Mutations in a minibinder designed against a NUDIX domain-containing protein

The starting design was a 94-residue minibinder that laid two helices and their connecting loop against a NUDIX domain-containing protein from Candidatus Saccharibacteria. All structures and binding effects described here were predicted rather than measured, and may be mistaken.

Target sequence: MIAGNIIHKKSAGGIVYSSGKFLTLHVTKYGEVVFPKGTIELGETPEQAAVREIAEETGYRVRIKVPLGKVSYEFDEDDGNRYRKTVHYYLFGLIDENEQPKPNREDHENDEGIENLWLSFDDAVTRLTHNESKEKLQKAAGLLNDD

Starting binder sequence: QDREFRRALRQFLFYLRMLYEDYDFDDREEIEREFNVFLELFREEYSEVVKRSPEFQDAFDQFKRYIADPDLYEEFKSFLGDPDYVEDFFDRLQ

The two are predicted to dock like this:
């Protein structure tokens, strides 16, 4: 076993829902469709990090409606360390549904072709790259059911 | 028969199941934190239902007490681990 330590990485993000559609990010360079999420900074709660990450990556101001749970998994990296990543997911609503997003993308993000992509449930089920994301979408849809 | 009461109850049950499935239930302090975050959000979303339904308030108080007390926490874990018991408990609120 290379290195006996497990390095913990904590992230937060989730799913913005508005008017029948779900906000995703299309990373055109890799052909991936993902939910926004990012690292929880020192001193942040997962809730604070999630709201901040949505604003930074998509340009939308959001409020949390309900937690969507936590996912943890472990993996090895080329640096010889074992990592445990934890992701806190939330369902969000827009603070102002009429507000235009103002993302401020860095040069490397522009090189990757990151763009906001509002998808219906059916399109999101088809296009989301990872099964984890599809599972969280299903939970979100279940919580949004008015019946 | 209240439609909004049933929707609130369904969301509360959905969250309890997710809390049991998605979190480390041996970490009582994590569960307490996550449950309290949910309760704040739930009270905001369903404020009118909560105000008129002592059943919800009683359940909130009971769950908070069982989660906060390490001696009672094993009973809370056993409750959530039995889907039939959870379902039966909440059927009585309807």
């Amino acid at each position: 076993m290379i290195a006996g330590n497990i390095i913990h990485k904590k992230s937060a993000g989730g799913i913005v829902y508005s008017s029948g559609k779900f906000l995703t990010l299309h990373v055109t360079k890799y052909g991936e469709v993902v939910f926004p999420k990012g690292t929880i900074e020192l001193g942040e709660t997962p809730e604070q990090a999630a709201v901040r990450e949505i604003a930074e990556e998509t340009g939308y101001r959001v409020r949390i409606k309900v937690p969507l749970g936590k996912v943890s998994y472990e993996f090895d990296e080329d640096d010889g360390n074992r990592y445990r990543k934890t992701v806190h997911y939330y369902l969000f609503g827009l603070i102002d549904e009429n507000e235009q997003p103002k993302p401020n993308r860095e040069d490397h993000e522009n090189d990757e072709g990151i763009e906001n992509l509002w998808l219906s449930f059916d399109d999101a089920v088809t296009r989301l790259t990872h099964n984890e994301s599809k599972e969280k979408l299903q939970k979100a849809a279940g919580l949004l059911n008015d019946d | 028969q209240d439609r909004e009461f049933r929707r609130a109850l369904r969301q509360f049950l959905f969250y309890l199941r997710m809390l049991y499935e998605d979190y480390d239930f041996d970490d009582r302090e994590e569960i307490e934190r996550e449950f309290n975050v949910f309760l704040e959000l739930f009270r905001e979303e369903y404020s009118e239902v909560v105000k008129r339904s002592p059943e919800f308030q009683d359940a909130f108080d009971q769950f908070k007490r069982y989660i906060a007390d390490p001696d009672l926490y094993e009973e809370f874990k056993s409750f959530l681990g039995d889907p039939d018991y959870v379902e039966d408990f909440f059927d009585r609120l309807q």

The binder's first helix placed F14, Y15 and M18 against the target's strand residues P67 to G69 and helix residues K139 and L143. In the binder's loop, D22 paired with the target's K136 and K139, and Y23 lay over the target's G69 and K70. The second helix ran past the target's E47 and I64 to P67. Each variant was compared with its parent, the best design up to that point.

The first variant changed R to I at position 3 and R to E at position 10. R3 had no lasting target contact, while R10 hydrogen-bonded to the backbone of the target's N145 and D147. Introducing the pair decreased the predicted affinity. Neither new residue engaged the target, and a glutamate was probably ill suited to the neighborhood of the target's acidic D146 and D147.

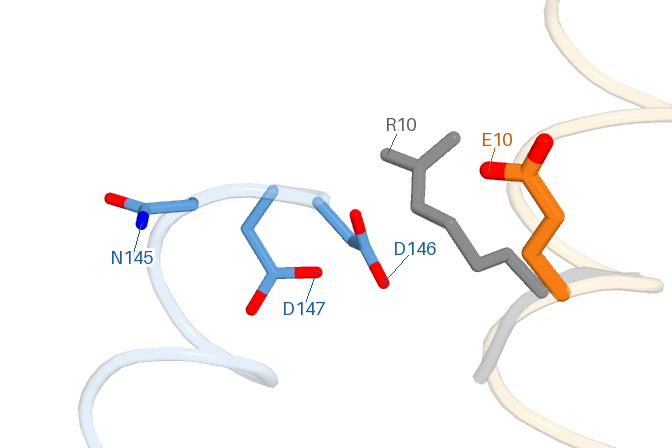
R to E at position 10 near the target's N145, D146 and D147, with the old side chain gray, the new one orange and target residues blue. These views use one predicted model apiece and draw its polar contacts as dashes; the text counts only contacts that most of the models share.

The next variant combined D to N at position 22 with E to P at position 34. D22 had formed salt bridges with the target's K136 and K139, and E34 sat near the like-charged E47 of the target. The outcome was a large predicted loss of binding, and the binder could not be placed reliably. Asparagine lacks the charge for those bridges and proline tends to break helices, so either could have been responsible.

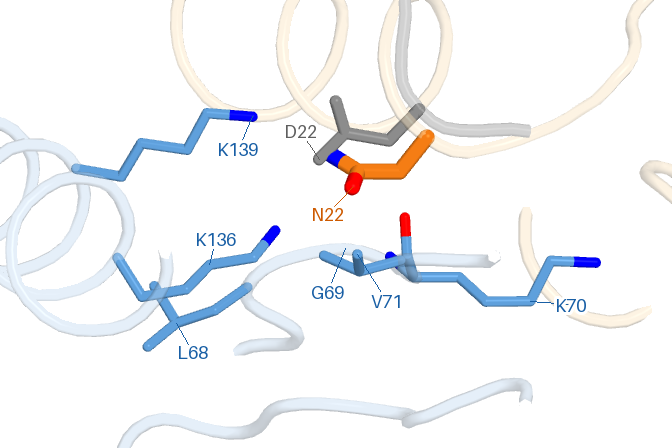
D to N at position 22, overlaid on the parent's pose, with the target's K70, K136 and K139.

Y to L at position 23 was paired with E to K at position 34, altering the ring over the target's G69 and K70 and the acid near the target's E47. This binder was predicted to be much looser than the parent. Its position on the target was also uncertain, so any benefit of reversing the charge could not be separated from the removal of the ring.

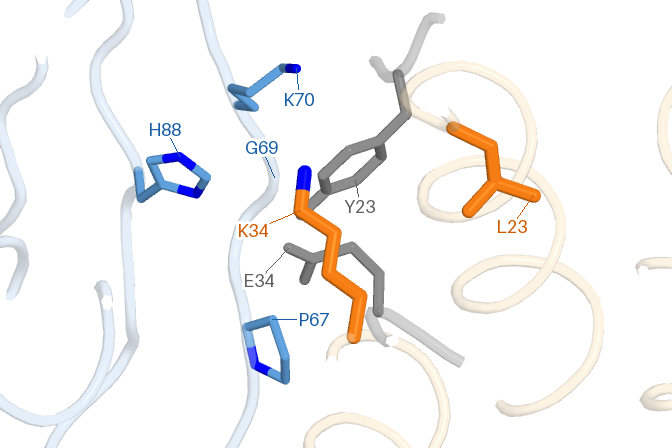
Y to L at position 23 and E to K at position 34, overlaid on the parent's pose, with the target's P67, G69, K70 and H88.

Another variant carried Q to K at position 11 and F to W at position 14. Q11 had only grazed the target's V66 and L143, whereas F14 rested on the target's K139 and L143. In predicted binding, the variant was inferior to the parent. Both new residues touched the target's L143, and W14 also reached its L68, but binder E45 lost its salt bridge to the target's K65. The bulkier ring may have unsettled the fit.

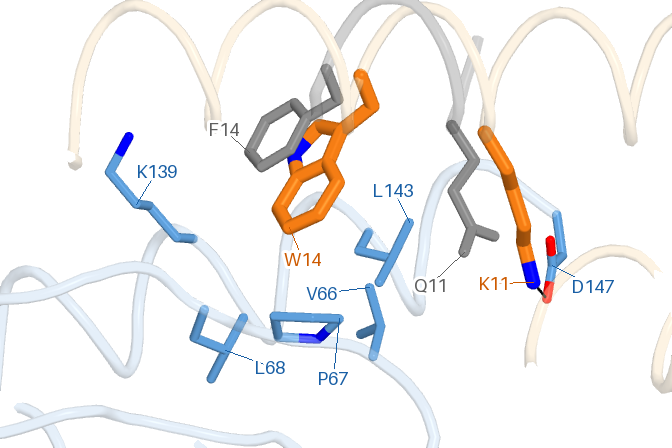
F to W at position 14 and Q to K at position 11, with the target's V66, L68, K139 and L143.

F to L at position 14 and Y to W at position 23 replaced the rings lying on the target's K139 and L143 and on its G69 and K70. Introducing them lowered the computed affinity. L14 kept only the target's L143, W23 made no steady contact, and binder M18 and D22 left the target's G69. New salt bridges elsewhere apparently did not compensate for the poorer packing.

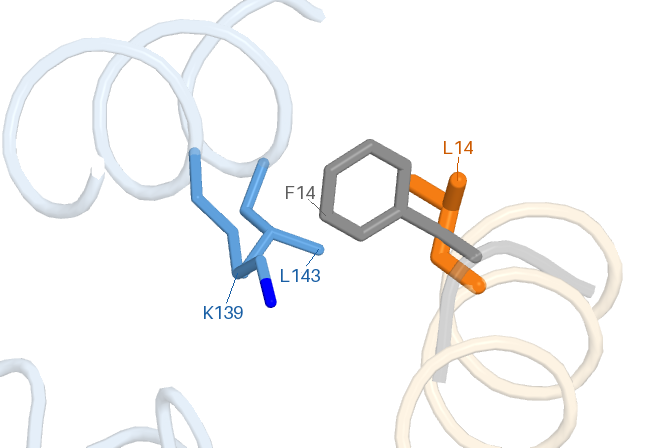
F to L at position 14, with the target's K139 and L143.

R to H at position 10 came with D to S at position 22, changing the residues that bound the target's backbone at N145 and D147 and its lysines K136 and K139. The outcome was a large loss of predicted binding. H10 leaned on the target's D146 without the hydrogen bonds, and S22 only brushed the lysines. Losing polar anchors at separate sites was the likely cause.

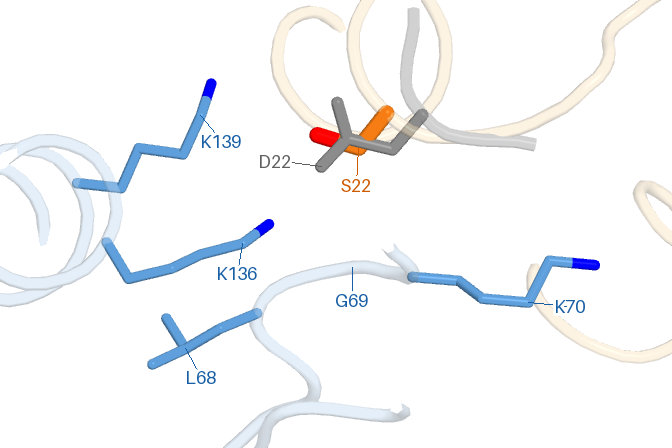
D to S at position 22, with the target's G69, K70, K136 and K139.

The following variant had R to K at position 10 and M to V at position 18. R10 had reached the target's N145 and D147, and M18 had covered its L68 and G69. This binder was predicted to be much tighter, and it became the parent. K10 hydrogen-bonded to the backbone of the target's L143, V18 kept contact with the target's L68, and binder F14 gained the target's V66 and L68. Lysine may suit the exposed carbonyls at a helix end, and the smaller valine may have let the binder settle closer, but neither mutation was tested alone.

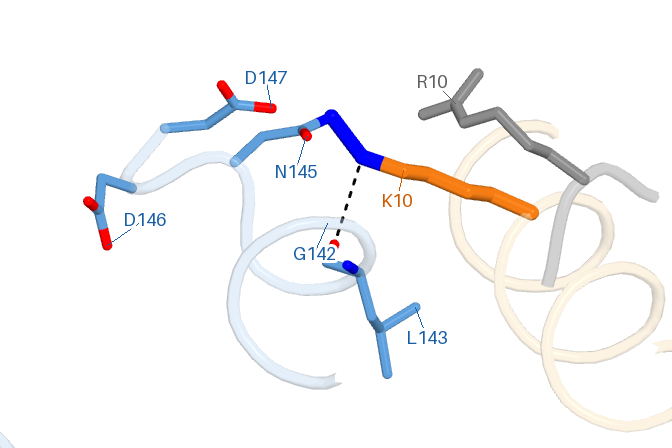
R to K at position 10, with the target's G142, L143, N145, D146 and D147.

On this parent, Y to L at position 23 was combined with R to A at position 33. Y23 now also hydrogen-bonded to the backbone of the target's G69, and R33 formed a salt bridge with the target's E47. In terms of predicted binding, the variant was far inferior. Neither replacement held the target, and binder D22 lost its bonds to the target's K70 backbone and K136, suggesting that the tyrosine helped to seat the loop.

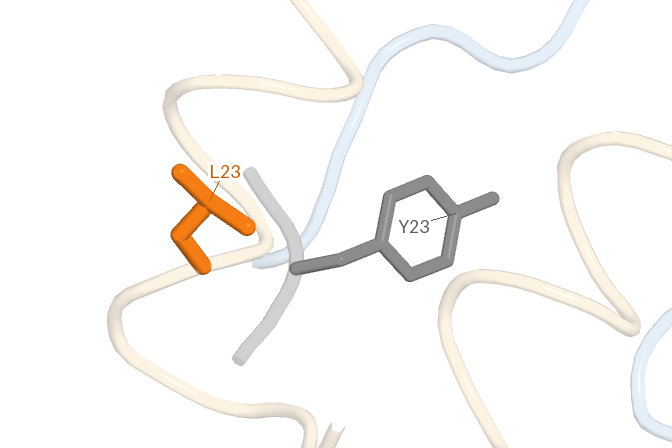
Y to L at position 23, with the parent overlaid on the variant's pose and no target residue near enough to be drawn.

V to K at position 37 was joined by E to R at position 44. V37 had rested against the target's E47, while E44 had no stable partner. Introducing both sharply decreased the predicted affinity. K37 formed a salt bridge with the target's E47, but binder R33 lost its own, and R44 found no partner. The lysine may simply have competed for an acid that was already paired.

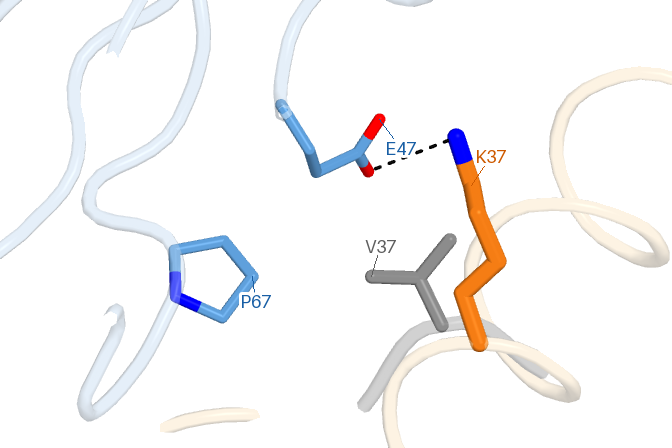
V to K at position 37, with the target's E47 and P67.

Q to I at position 11 and E to Q at position 21 altered a contact with the target's L143 and a salt bridge to its K139. The outcome was a predicted loss of binding. I11 added contact with the target's V66, but Q21 scarcely reached the target's K139, and binder K10 lost its hydrogen bond. The extra nonpolar contact seemingly did not repay the polar losses.

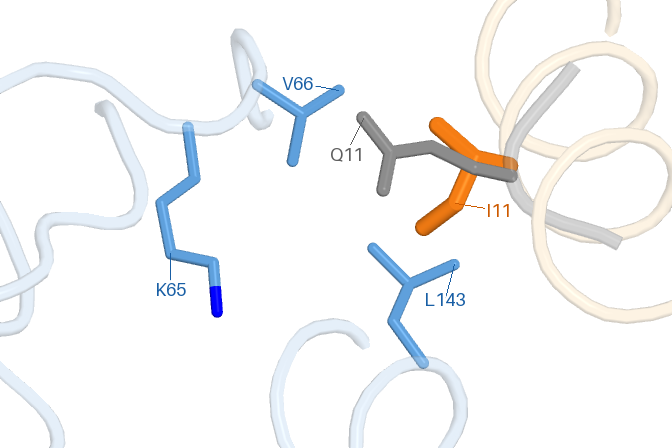
Q to I at position 11, with the target's K65, V66 and L143.

Y to H at position 23 and E to M at position 30 changed the ring on the target's G69 and K70 and the acid paired with that lysine. The binder was modelled as much looser than the parent. H23 lay against the target's S72 instead, and M30 hardly met the target's K70. Other binder acids took up that lysine, but binder K10 lost the target's L143, consistent with a disturbance extending beyond the loop.

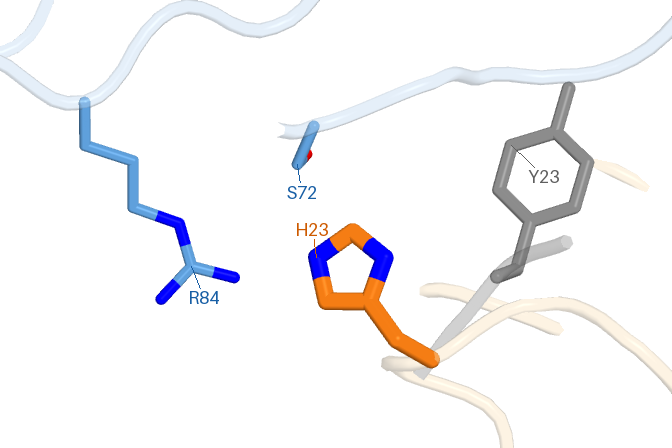
Y to H at position 23, with the parent overlaid on the variant's pose, beside the target's S72 and R84.

E to M at position 30 was then tested with D to S at position 24. E30 had bridged to the target's K70, which D24 only skimmed. In computed binding, this variant was far inferior to the parent. M30 made little contact, S24 made none that persisted, and binder D22 lost its backbone hydrogen bond to the target's K70. That lysine probably favored acidic surroundings.

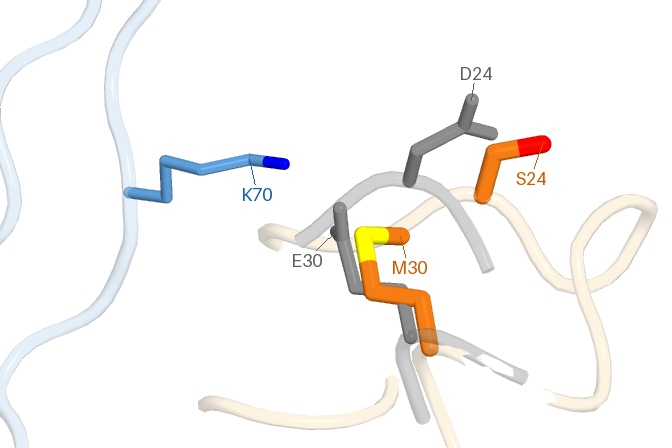
E to M at position 30 and D to S at position 24, with the target's K70.

K to N at position 10 and D to V at position 22 replaced the residues bonded to the target's L143 and to its K70, K136 and K139. Introducing them greatly reduced the predicted affinity. The binder shifted, N10 lost hold of the target, and V22 retained only a nonpolar contact with the target's K139. Asparagine was probably too short, and valine could not pair with lysines.

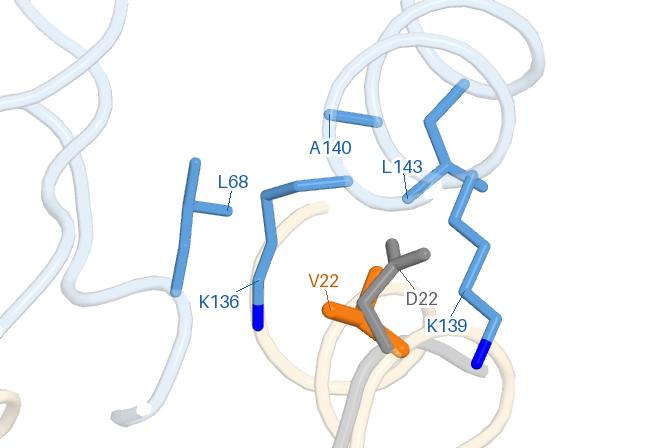
D to V at position 22, with the parent overlaid on the variant's pose, near the target's L68, K136, K139 and L143.

E to I at position 21 and E to L at position 45 replaced the salt-bridge partners of the target's K139 and K65, respectively. The outcome was a large predicted loss of binding, with no dependable placement of the binder. These charge pairs may have helped to orient it, although their separate contributions were unresolved.

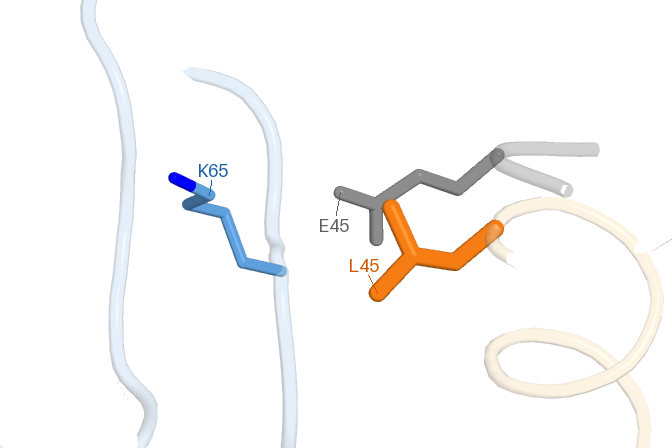
E to L at position 45, with the target's K65.

F to Y at position 14 accompanied R to K at position 33. F14 had nestled among the target's V66, L68, K139 and L143, and R33 had paired with its E47. This binder was predicted to be much looser. Y14 traded the target's V66 and L68 for G142, binder K10 and Q11 left the target's L143, and K33 made no lasting contact. The hydroxyl may have fitted poorly in this largely nonpolar site.

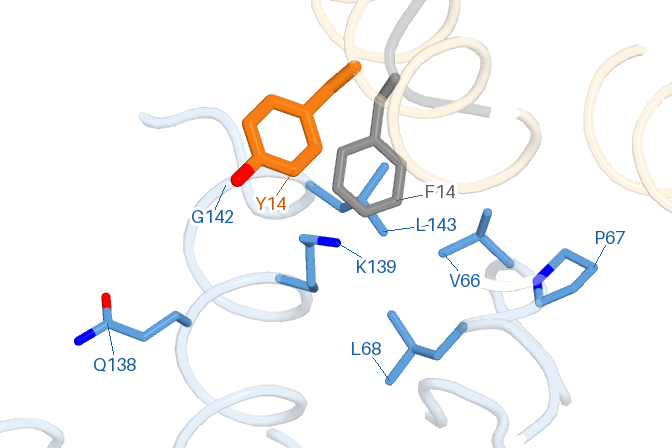
F to Y at position 14, with the target's V66, L68, K139, G142 and L143.

R to H at position 33 was combined with L to A at position 41. R33 had bridged to the target's E47, and L41 had touched its I64 and P67. In predicted binding, the variant was superior to the parent and was retained. H33 hydrogen-bonded to the target's E47 and lay against its T45, A41 kept the target's I64, and binder Q11 gained a hydrogen bond to the target's K65. Histidine preserved an interaction with the acid, which alanine and lysine had not, and the smaller residue at position 41 may have allowed a closer approach. The gain could not be assigned to either alone.

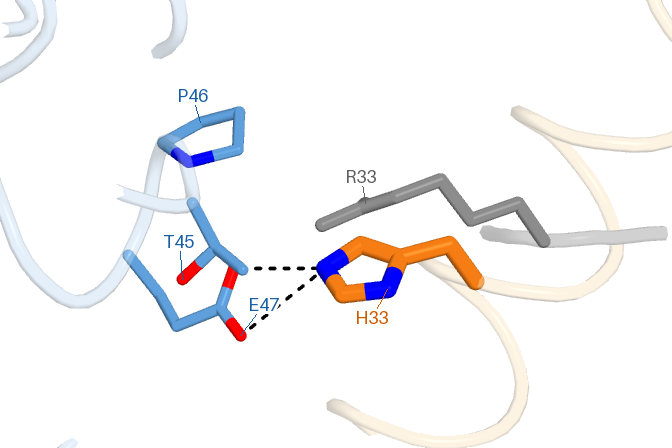
R to H at position 33, with the target's T45, P46 and E47.

The best design overall carried K10, V18, H33 and A41. It was predicted to bind far better than the starting design, and its interface was modelled with confidence.

Final binder sequence: QDREFRRALKQFLFYLRVLYEDYDFDDREEIEHEFNVFLEAFREEYSEVVKRSPEFQDAFDQFKRYIADPDLYEEFKSFLGDPDYVEDFFDRLQ

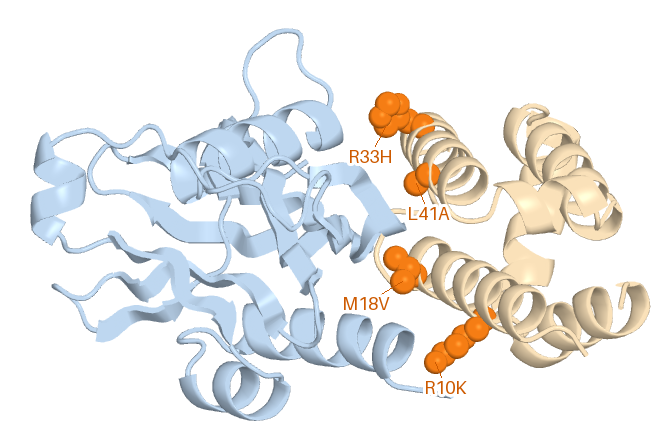
The final complex, with the target pale blue, the binder pale orange and the side chains that differ from the start as orange spheres.

Although mutations were tested only in pairs, the predictions favored a closely fitted nonpolar center: phenylalanine at binder position 14 among the target's V66, L68, K139 and L143, with compact residues at 18 and 41. Binder Y15, V37 and F38 completed the cover of the target's strand. Around this center, the predictions favored acids at binder positions 21, 22, 30 and 45 facing the target's lysines, tyrosine at 23 over the target's G69, lysine at 10 near the backbone of the target's L143, and histidine at 33 beside the target's E47. They argued against neutralizing those acids, replacing F14 or Y23 even with other aromatics, placing an acid or a short side chain at position 10, and adding a competing positive charge at position 37.